# Reading a minibinder's interface with sulfite reductase subunit gamma

The starting design was an 87-residue helical minibinder, modelled with its third and fourth helices against the gamma subunit of dissimilatory sulfite reductase from Desulfovibrionaceae. Every structure and effect on binding described here is a computed estimate, and none was measured.

Target sequence: MAEVTYKGKSFEVDEDGFLLRFDDWCPEWVEYVKESEGISDISPDHQKIIDFLQDYYKKNGIAPMVRILSKNTGFKLKEVYELFPSGPGKGACKMAGLPKPTGCV

Starting binder: SNEETLRLLRRNLEKVRRGEALSDEEWREIYRAARRYERLAQIYWDIWGEYRYEIENGLPLDYEEMREDAIFLIEAFIEELEREARQ

Co-folded model of the target and the binder:
Amino acid sequence: MAEVTYKGKSFEVDEDGFLLRFDDWCPEWVEYVKESEGISDISPDHQKIIDFLQDYYKKNGIAPMVRILSKNTGFKLKEVYELFPSGPGKGACKMAGLPKPTGCV
Amino acid sequence: SNEETLRLLRRNLEKVRRGEALSDEEWREIYRAARRYERLAQIYWDIWGEYRYEIENGLPLDYEEMREDAIFLIEAFIEELEREARQ
Repeated sequence: MAEVTYKGKSFEVDEDGFLLRFDDWCPEWVEYVKESEGISDISPDHQKIIDFLQDYYKKNGIAPMVRILSKNTGFKLKEVYELFPSGPGKGACKMAGLPKPTGCV
Repeated sequence: SNEETLRLLRRNLEKVRRGEALSDEEWREIYRAARRYERLAQIYWDIWGEYRYEIENGLPLDYEEMREDAIFLIEAFIEELEREARQ
């Protein structure tokens, strides 16, 4: 396990930089990931994806498959990559505070 | 070479835009060329891994969505190779 410090706040992360515990998620985590991904602003579209991912994870204990994300949010895969340059897993799930996906996303 | 890869990609893009499906071998050829690029390999995996899961579990396939995803990957690959050529 490792630690990231962003503007004086510390986050425990796994070896791939994903938040170690979902309960540690907060707005500063979103800003940290936004900057590391080079995202200018968190738009309503970004937030829609983050909200869906978190709700799905709270209900199911795992990240949704990419197809499930797309069907439920209405965003095609290309659009997800436009919003999150590292994609649905390393980008969107990471920002949402989910653990690193293992074959689902 | 990148020139040969660009010709392959443009040919396959034309096929998919016309509504033709890529064969399994054509998909594997694209992946073999794309895998040295982390982002392109991830896009490939997001597309092909999901479709293989659907096939293996007897789930319906959305062929129009598959076509759109193929176009996305191929266009992203062409952009990457053209970007390298400008350097």

The binder's I43, D46, I47, D69 and F72 gathered around a helical patch of the target formed by L77, K78 and Y81, with D46 also hydrogen-bonding to Y81. Farther along helix 3, E50, Y51 and Y53 met the target's M65, V66 and R67. Salt bridges lay around these contacts: the binder's E38 paired with target K90, E54 and E65 with target R67, D62 with target K71, and E68 with target K76.

Each trial mutated the working design, meaning the best binder up to that point. Mutations always refer to the binder.

## The face along target V66 and R67

Trial 1 combined Q42G, E50M, Y51L and F72Y, and binding to the target was predicted to improve. On helix 3, E50 had packed against target M65 and V66 and hydrogen-bonded to the backbone of V66 and R67. Methionine instead lay across V66, R67 and S70, plausibly a better use of a partly greasy surface. Q42 had only grazed the target, whereas G42 and its neighbor I43 made backbone hydrogen bonds to target Y81. L51 gave up the tyrosine's contact with target R67, and Y72 no longer touched target L77. Elsewhere, the binder's R52 picked up target M65 and I47 eased away from target L77. No single mutation could claim the gain, and all four were carried forward.

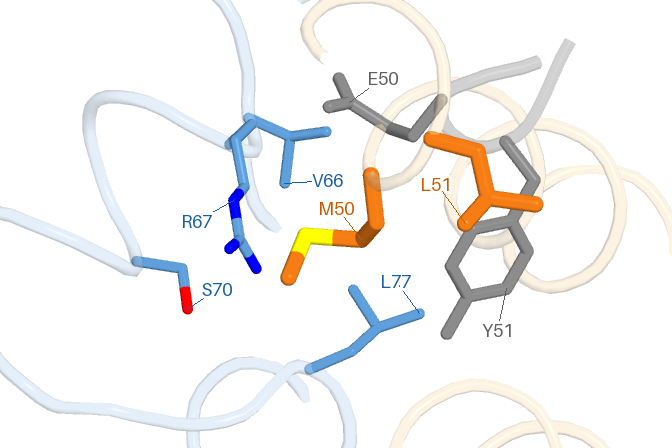
E50M and Y51L near target V66, R67, S70 and L77, with the old binder laid onto the new pose; old side chains are gray, new ones orange and target residues blue. Throughout, dashed lines are the polar contacts of just the one model drawn; the description keeps to bonds found in a majority of the models.

Trial 2 made Y53W on helix 3, and predicted binding was impaired. The tyrosine had packed on target M65 and R67, while tryptophan kept M65 and traded R67 for I68. The binder's M50 also lost target S70, and R52 lost target M65. The larger ring may have unsettled its neighbors, at a cost that a new salt bridge from binder E65 to target K71 did not cover.

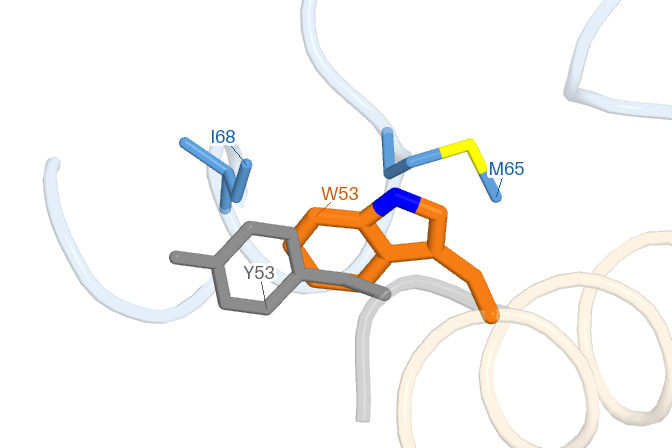
Y53W beside target M65 and I68, with the old binder laid onto the new pose.

In trial 3, the binder with M50V was a far weaker predicted hit than the working design. Valine still touched target V66 and R67, but it lost S70, and the binder shifted on the target. Both side chains are hydrophobic, so the likely difference was shape: valine is short and branches close to the backbone, while methionine can stretch along a surface.

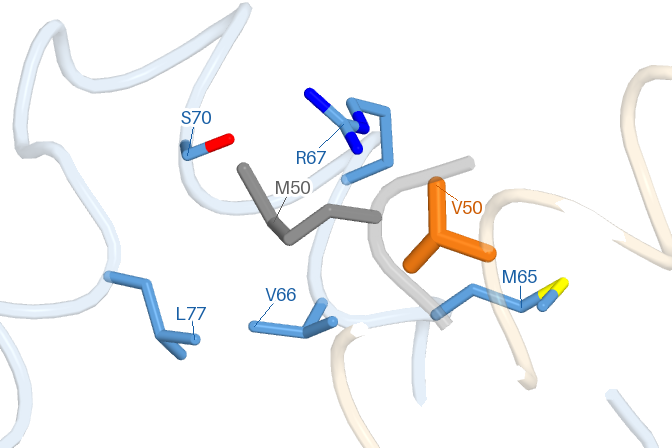
M50V with target M65, V66, R67, S70 and L77.

Trial 4 brought in E20K, W27F, E54A and Y72F. With these installed, the design was predicted to be a far inferior binder. Positions 20 and 27 had no lasting contact with the target before or after. Alanine removed E54's salt bridge to target R67, while F72 added packing on target L77. The pose moved, and the binder's E38 lost target K90, D46 lost target L77 and M50 lost target V66. The missing charge at 54 was a reasonable suspect, but this trial could not separate the four mutations.

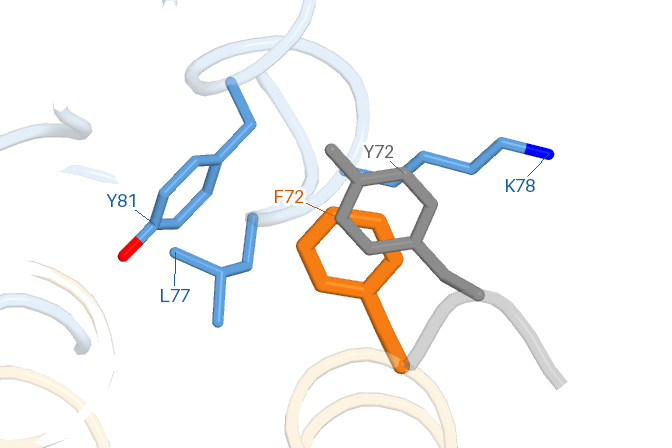
Y72F with target L77, K78 and Y81.

## Around target L77, Y81 and K90

In trial 5, the D46E variant's predicted recognition of the target was far poorer than the working design's. Aspartate, in the middle of helix 3, had packed on target L77 and P88 and hydrogen-bonded to Y81. Glutamate kept the packing and the charge but lost the hydrogen bond, and the binder's M50 came off target S70. One extra methylene apparently put the carboxylate in the wrong place for the tyrosine.

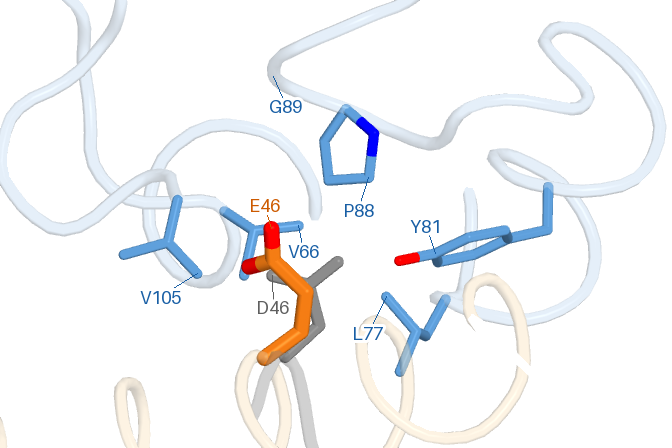
D46E among target V66, L77, Y81, P88, G89 and V105.

Trial 6 made I47Y, and predicted binding was far weaker. The isoleucine on helix 3 had only brushed target L77, and with tyrosine there was no reliable placement of the binder at all. That left no new contacts to inspect, though a large ring may simply not fit there. A light contact does not necessarily mean spare room.

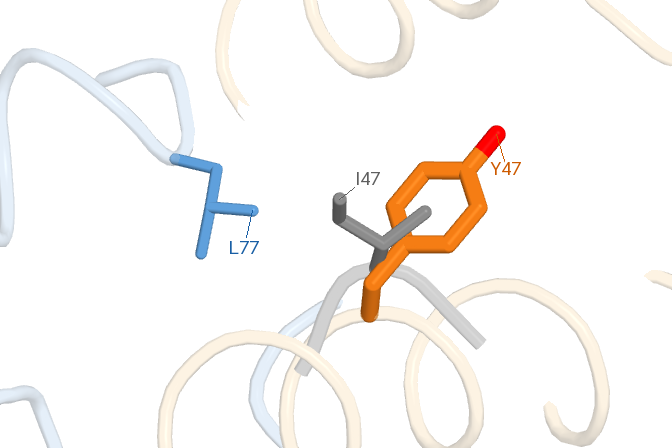
I47Y next to target L77.

Trial 7 combined E38I, D46V, E54Y and Y72R, and binding was predicted to drop sharply. The complex had no dependable pose. These mutations removed the acids that paired with target K90 and R67, along with the one that hydrogen-bonded to target Y81. They also placed a positive charge where Y72 had rested on target K78. Any of these could have hurt on such a basic surface.

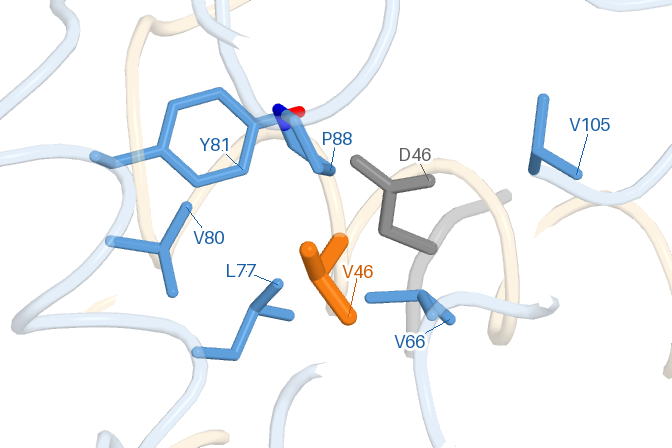
D46V with target V66, L77, V80, Y81, P88 and V105, the variant laid onto the earlier design's pose.

Under E38Q, R52H, D69S and Y72R, in trial 8, predicted binding was severely impaired. Previously E38 had paired with target K90, R52 had packed on target M65, D69 on target L77, and Y72 on target K78 and Y81. The variant could not be placed with confidence. Losing two acids and adding an arginine near target K78 may have spoiled the charge match, although the individual effects stayed unresolved.

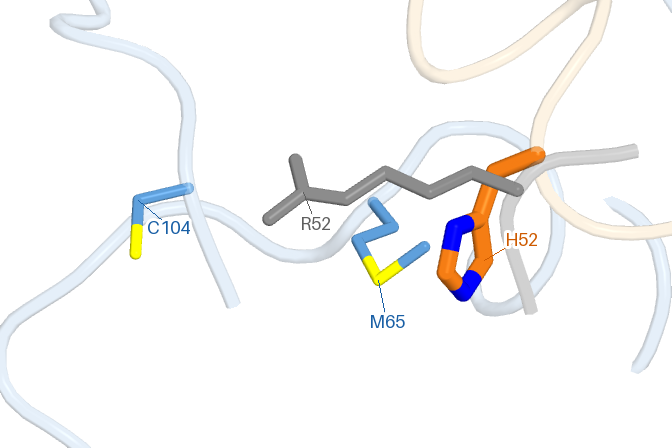
R52H near target M65 and C104.

In trial 9, the binder with E38L alone was a far weaker predicted hit. Glutamate at this position on helix 3 had formed a salt bridge with target K90, and the leucine variant found no convincing pose. Leucine suits a helix well but offers nothing to a lysine's charge, so the ion pair was probably an important anchor. Its loss might also have been enough to explain trials 7 and 8.

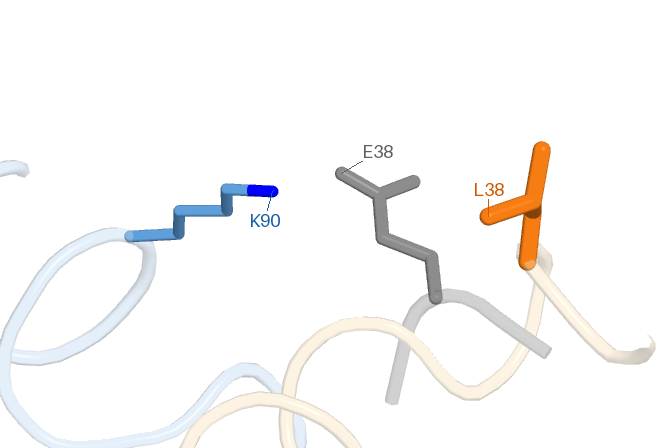
E38L and target K90, the variant laid onto the earlier design's pose.

With D46L installed in trial 10, the design was expected to be a much inferior binder. No trustworthy pose remained. Leucine might seem a natural partner for target L77 and P88, but it cannot accept the hydrogen bond that aspartate took from target Y81. Together with D46E, this suggested that the site needs both a short side chain and a polar tip.

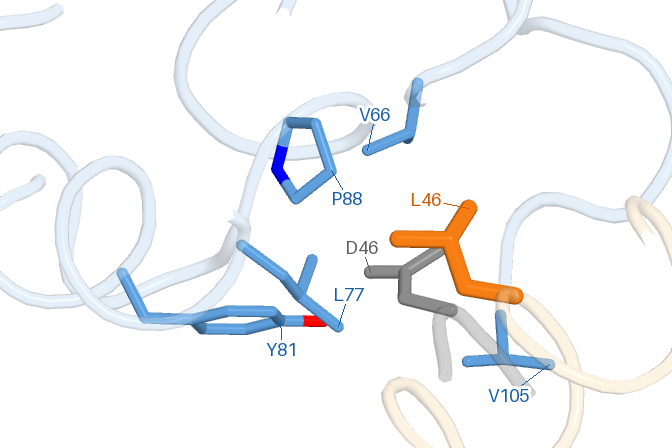
D46L among target V66, L77, Y81, P88 and V105.

In trial 11, the G42S variant's predicted recognition of the target was about equal to the working design's. Serine kept glycine's backbone hydrogen bond to target Y81 and added one from its side chain, while the binder's R52 lost target M65. There seemed to be room for a small side chain, but the extra bond brought no net gain, and glycine stayed.

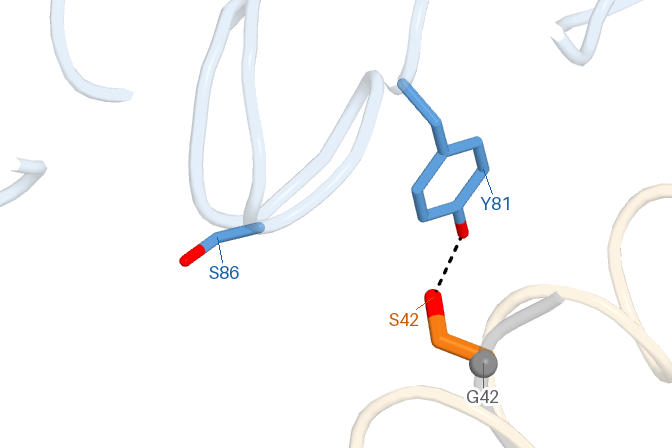
G42S with target Y81 and S86.

## Target S70 and the contacts with helix 4

Trial 12 made M50F, and predicted binding was much weaker. Methionine had spanned target V66, R67 and S70, whereas phenylalanine left the binder without a credible pose. A broad, rigid ring presumably could not follow the surface as a flexible chain did.

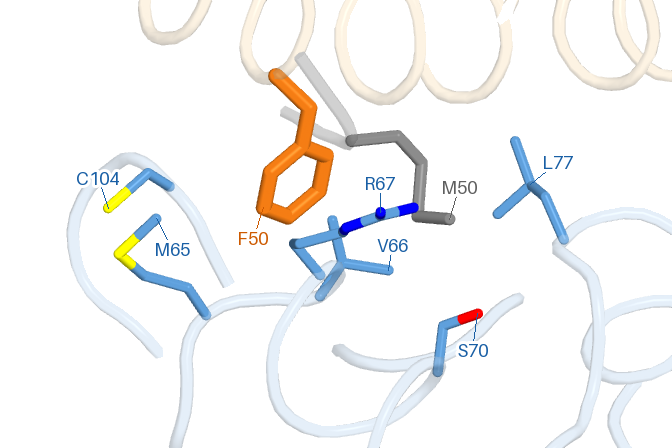
M50F with target M65, V66, R67, S70, L77 and C104, the variant laid onto the earlier design's pose.

Trial 13 combined Y53L, E54Q, E65D and E68D, and binding to the target was predicted to fall steeply. Y53 had packed on target M65 and R67, E54 and E65 had both paired with R67, and E68 with target K76. The variant's position on the target was uncertain. Each mutation looks mild, but together they removed a ring, neutralized one acid and shortened two others on helix 4. Three of them affected partners of target R67, which may have compounded the damage.

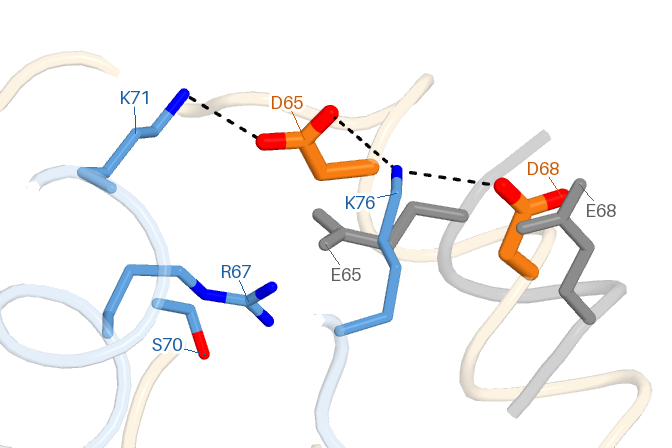
E65D and E68D with target R67, S70, K71 and K76.

Under M50A, in trial 14, predicted binding was badly impaired. Methionine's packing on target V66, R67 and S70 dwindled to glancing contacts with M65, V66 and R67. New packing by the binder's I47 on target L77 and E65 on target R67 did not compensate. As with valine, the side chain was probably too short to cover the patch.

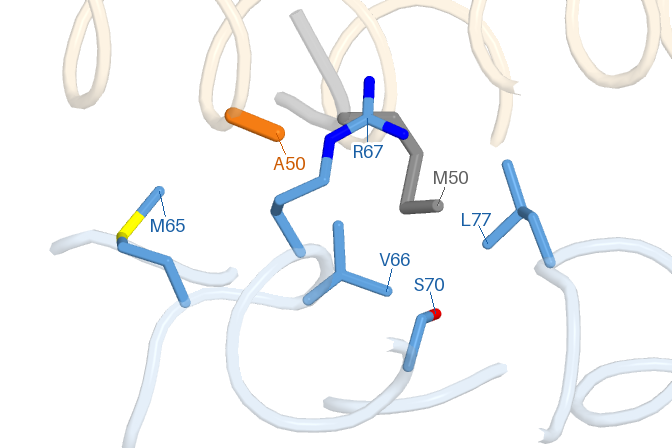
M50A with target M65, V66, R67, S70 and L77.

In trial 15, the binder with Y72F was a stronger predicted hit and became the working design. Tyrosine on helix 4 had packed on target K78 and Y81. Phenylalanine kept both and added L77, although the binder's M50 packed less on target R67. Without its hydroxyl, the ring apparently settled better into this nonpolar patch. Since this restored the starting residue, the gain in trial 1 likely came from the other mutations, and so did the loss in trial 4.

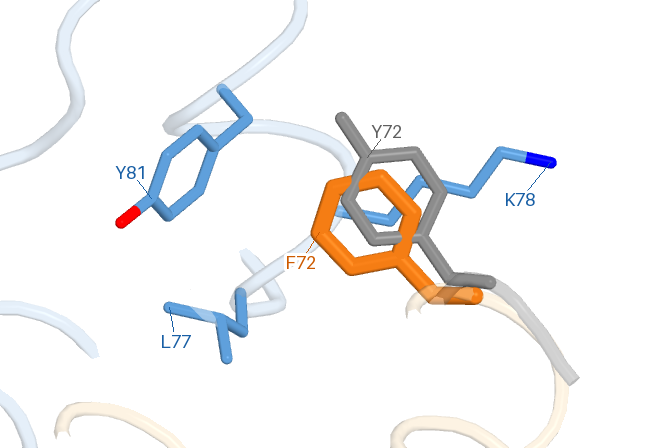
Y72F against target L77, K78 and Y81.

## Along the length of helix 3

Trial 16 introduced E38D, R39M, I47W and G49D, and the result was predicted to be a far inferior binder. E38 had paired with target K90, while R39 had packed on target Y81 and hydrogen-bonded to the backbone of target P85. I47 and G49 had made only faint contact, with target L77 and with V66 and R67 respectively. No reliable pose emerged. A shorter acid, a lost hydrogen-bond donor and added bulk at 47 and 49 were all possible causes.

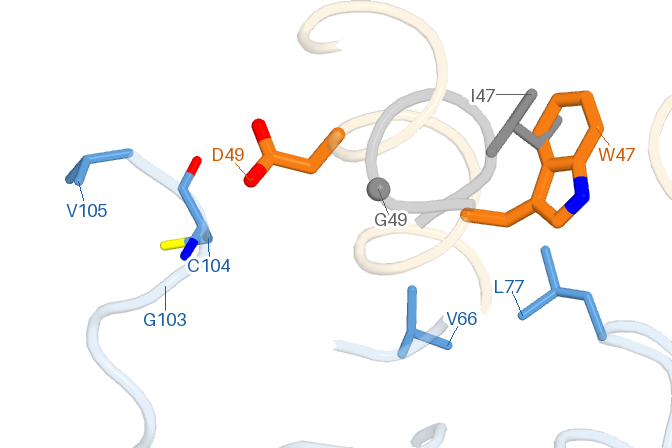
G49D and I47W with target V66, L77, G103, C104 and V105, the variant laid onto the earlier design's pose.

Trial 17 combined D24E, G42Q, M50N and E68D, and predicted recognition of the target was poorer than the working design's. Position 24 stayed clear of the interface, and D68 kept the salt bridge to target K76. Where glycine had only skimmed target Y81, Q42 hydrogen-bonded to it and to the backbone of target S86. N50 bonded to the backbone of target V66 and packed on V66 and R67, but lacked methionine's contact with S70. The binder's R39 also came off target Y81. The new polar contacts may not have repaid the lost packing, though no mutation could be singled out.

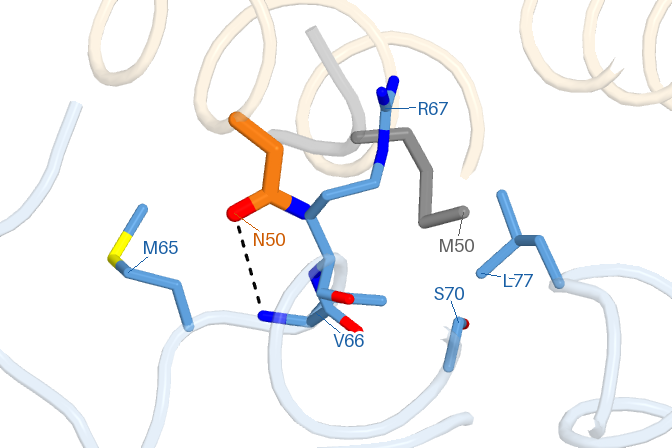
M50N with target M65, V66, R67, S70 and L77.

After E38I, R39E, R52L and E54M, in trial 18, predicted binding was far weaker. The original side chains had engaged target K90, Y81 and P85, M65, and R67, in that order, and the variant had no well-defined pose. Two salt bridges were removed and the charge at 39 was reversed. Given E38L, the hydrophobic residue at 38 might have been sufficient by itself.

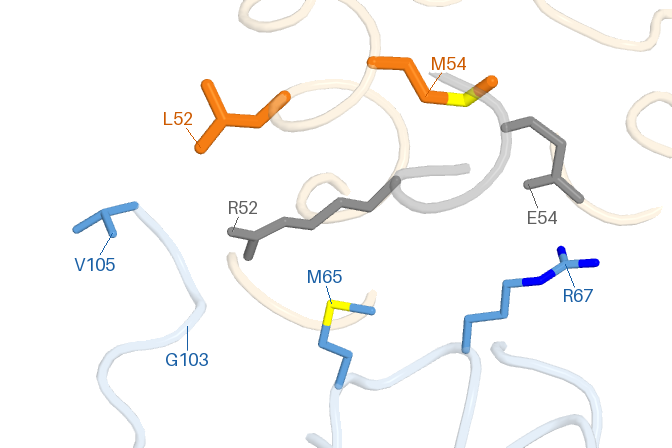
R52L and E54M with target M65, R67, G103 and V105, the variant laid onto the earlier design's pose.

## What the target wants

The best design came from trial 15 and differed from the start by Q42G, E50M and Y51L. Its predicted binding was far better than the starting design's, and its interface was modelled with confidence.

Final binder: SNEETLRLLRRNLEKVRRGEALSDEEWREIYRAARRYERLAGIYWDIWGMLRYEIENGLPLDYEEMREDAIFLIEAFIEELEREARQ

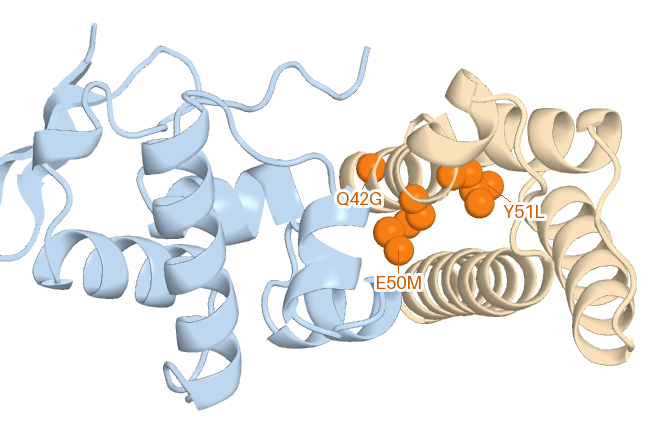
The whole final complex, with the target pale blue, the binder pale orange and side chains that differ from the start shown as orange spheres.

The predictions favored a long, flexible, nonpolar side chain at binder position 50, with methionine covering target V66 and S70. Around target L77 and Y81, they favored a short, hydrogen-bonding aspartate at 46 and a phenylalanine at 72. Glycine and serine served about equally at 42, beside the contacts that binder R39 and I43 made with target Y81.

They also favored acids facing the target's basic residues. The evidence was clearest for binder E38 with target K90. Binder E54 and E65 with target R67, and E68 with target K76, looked worth keeping, but were only changed alongside other residues.

The changes to avoid, by these predictions, were short or aromatic residues at 50, longer or greasy ones at 46, large rings at 47, tryptophan at 53, and hydrophobic replacements for the acid at 38.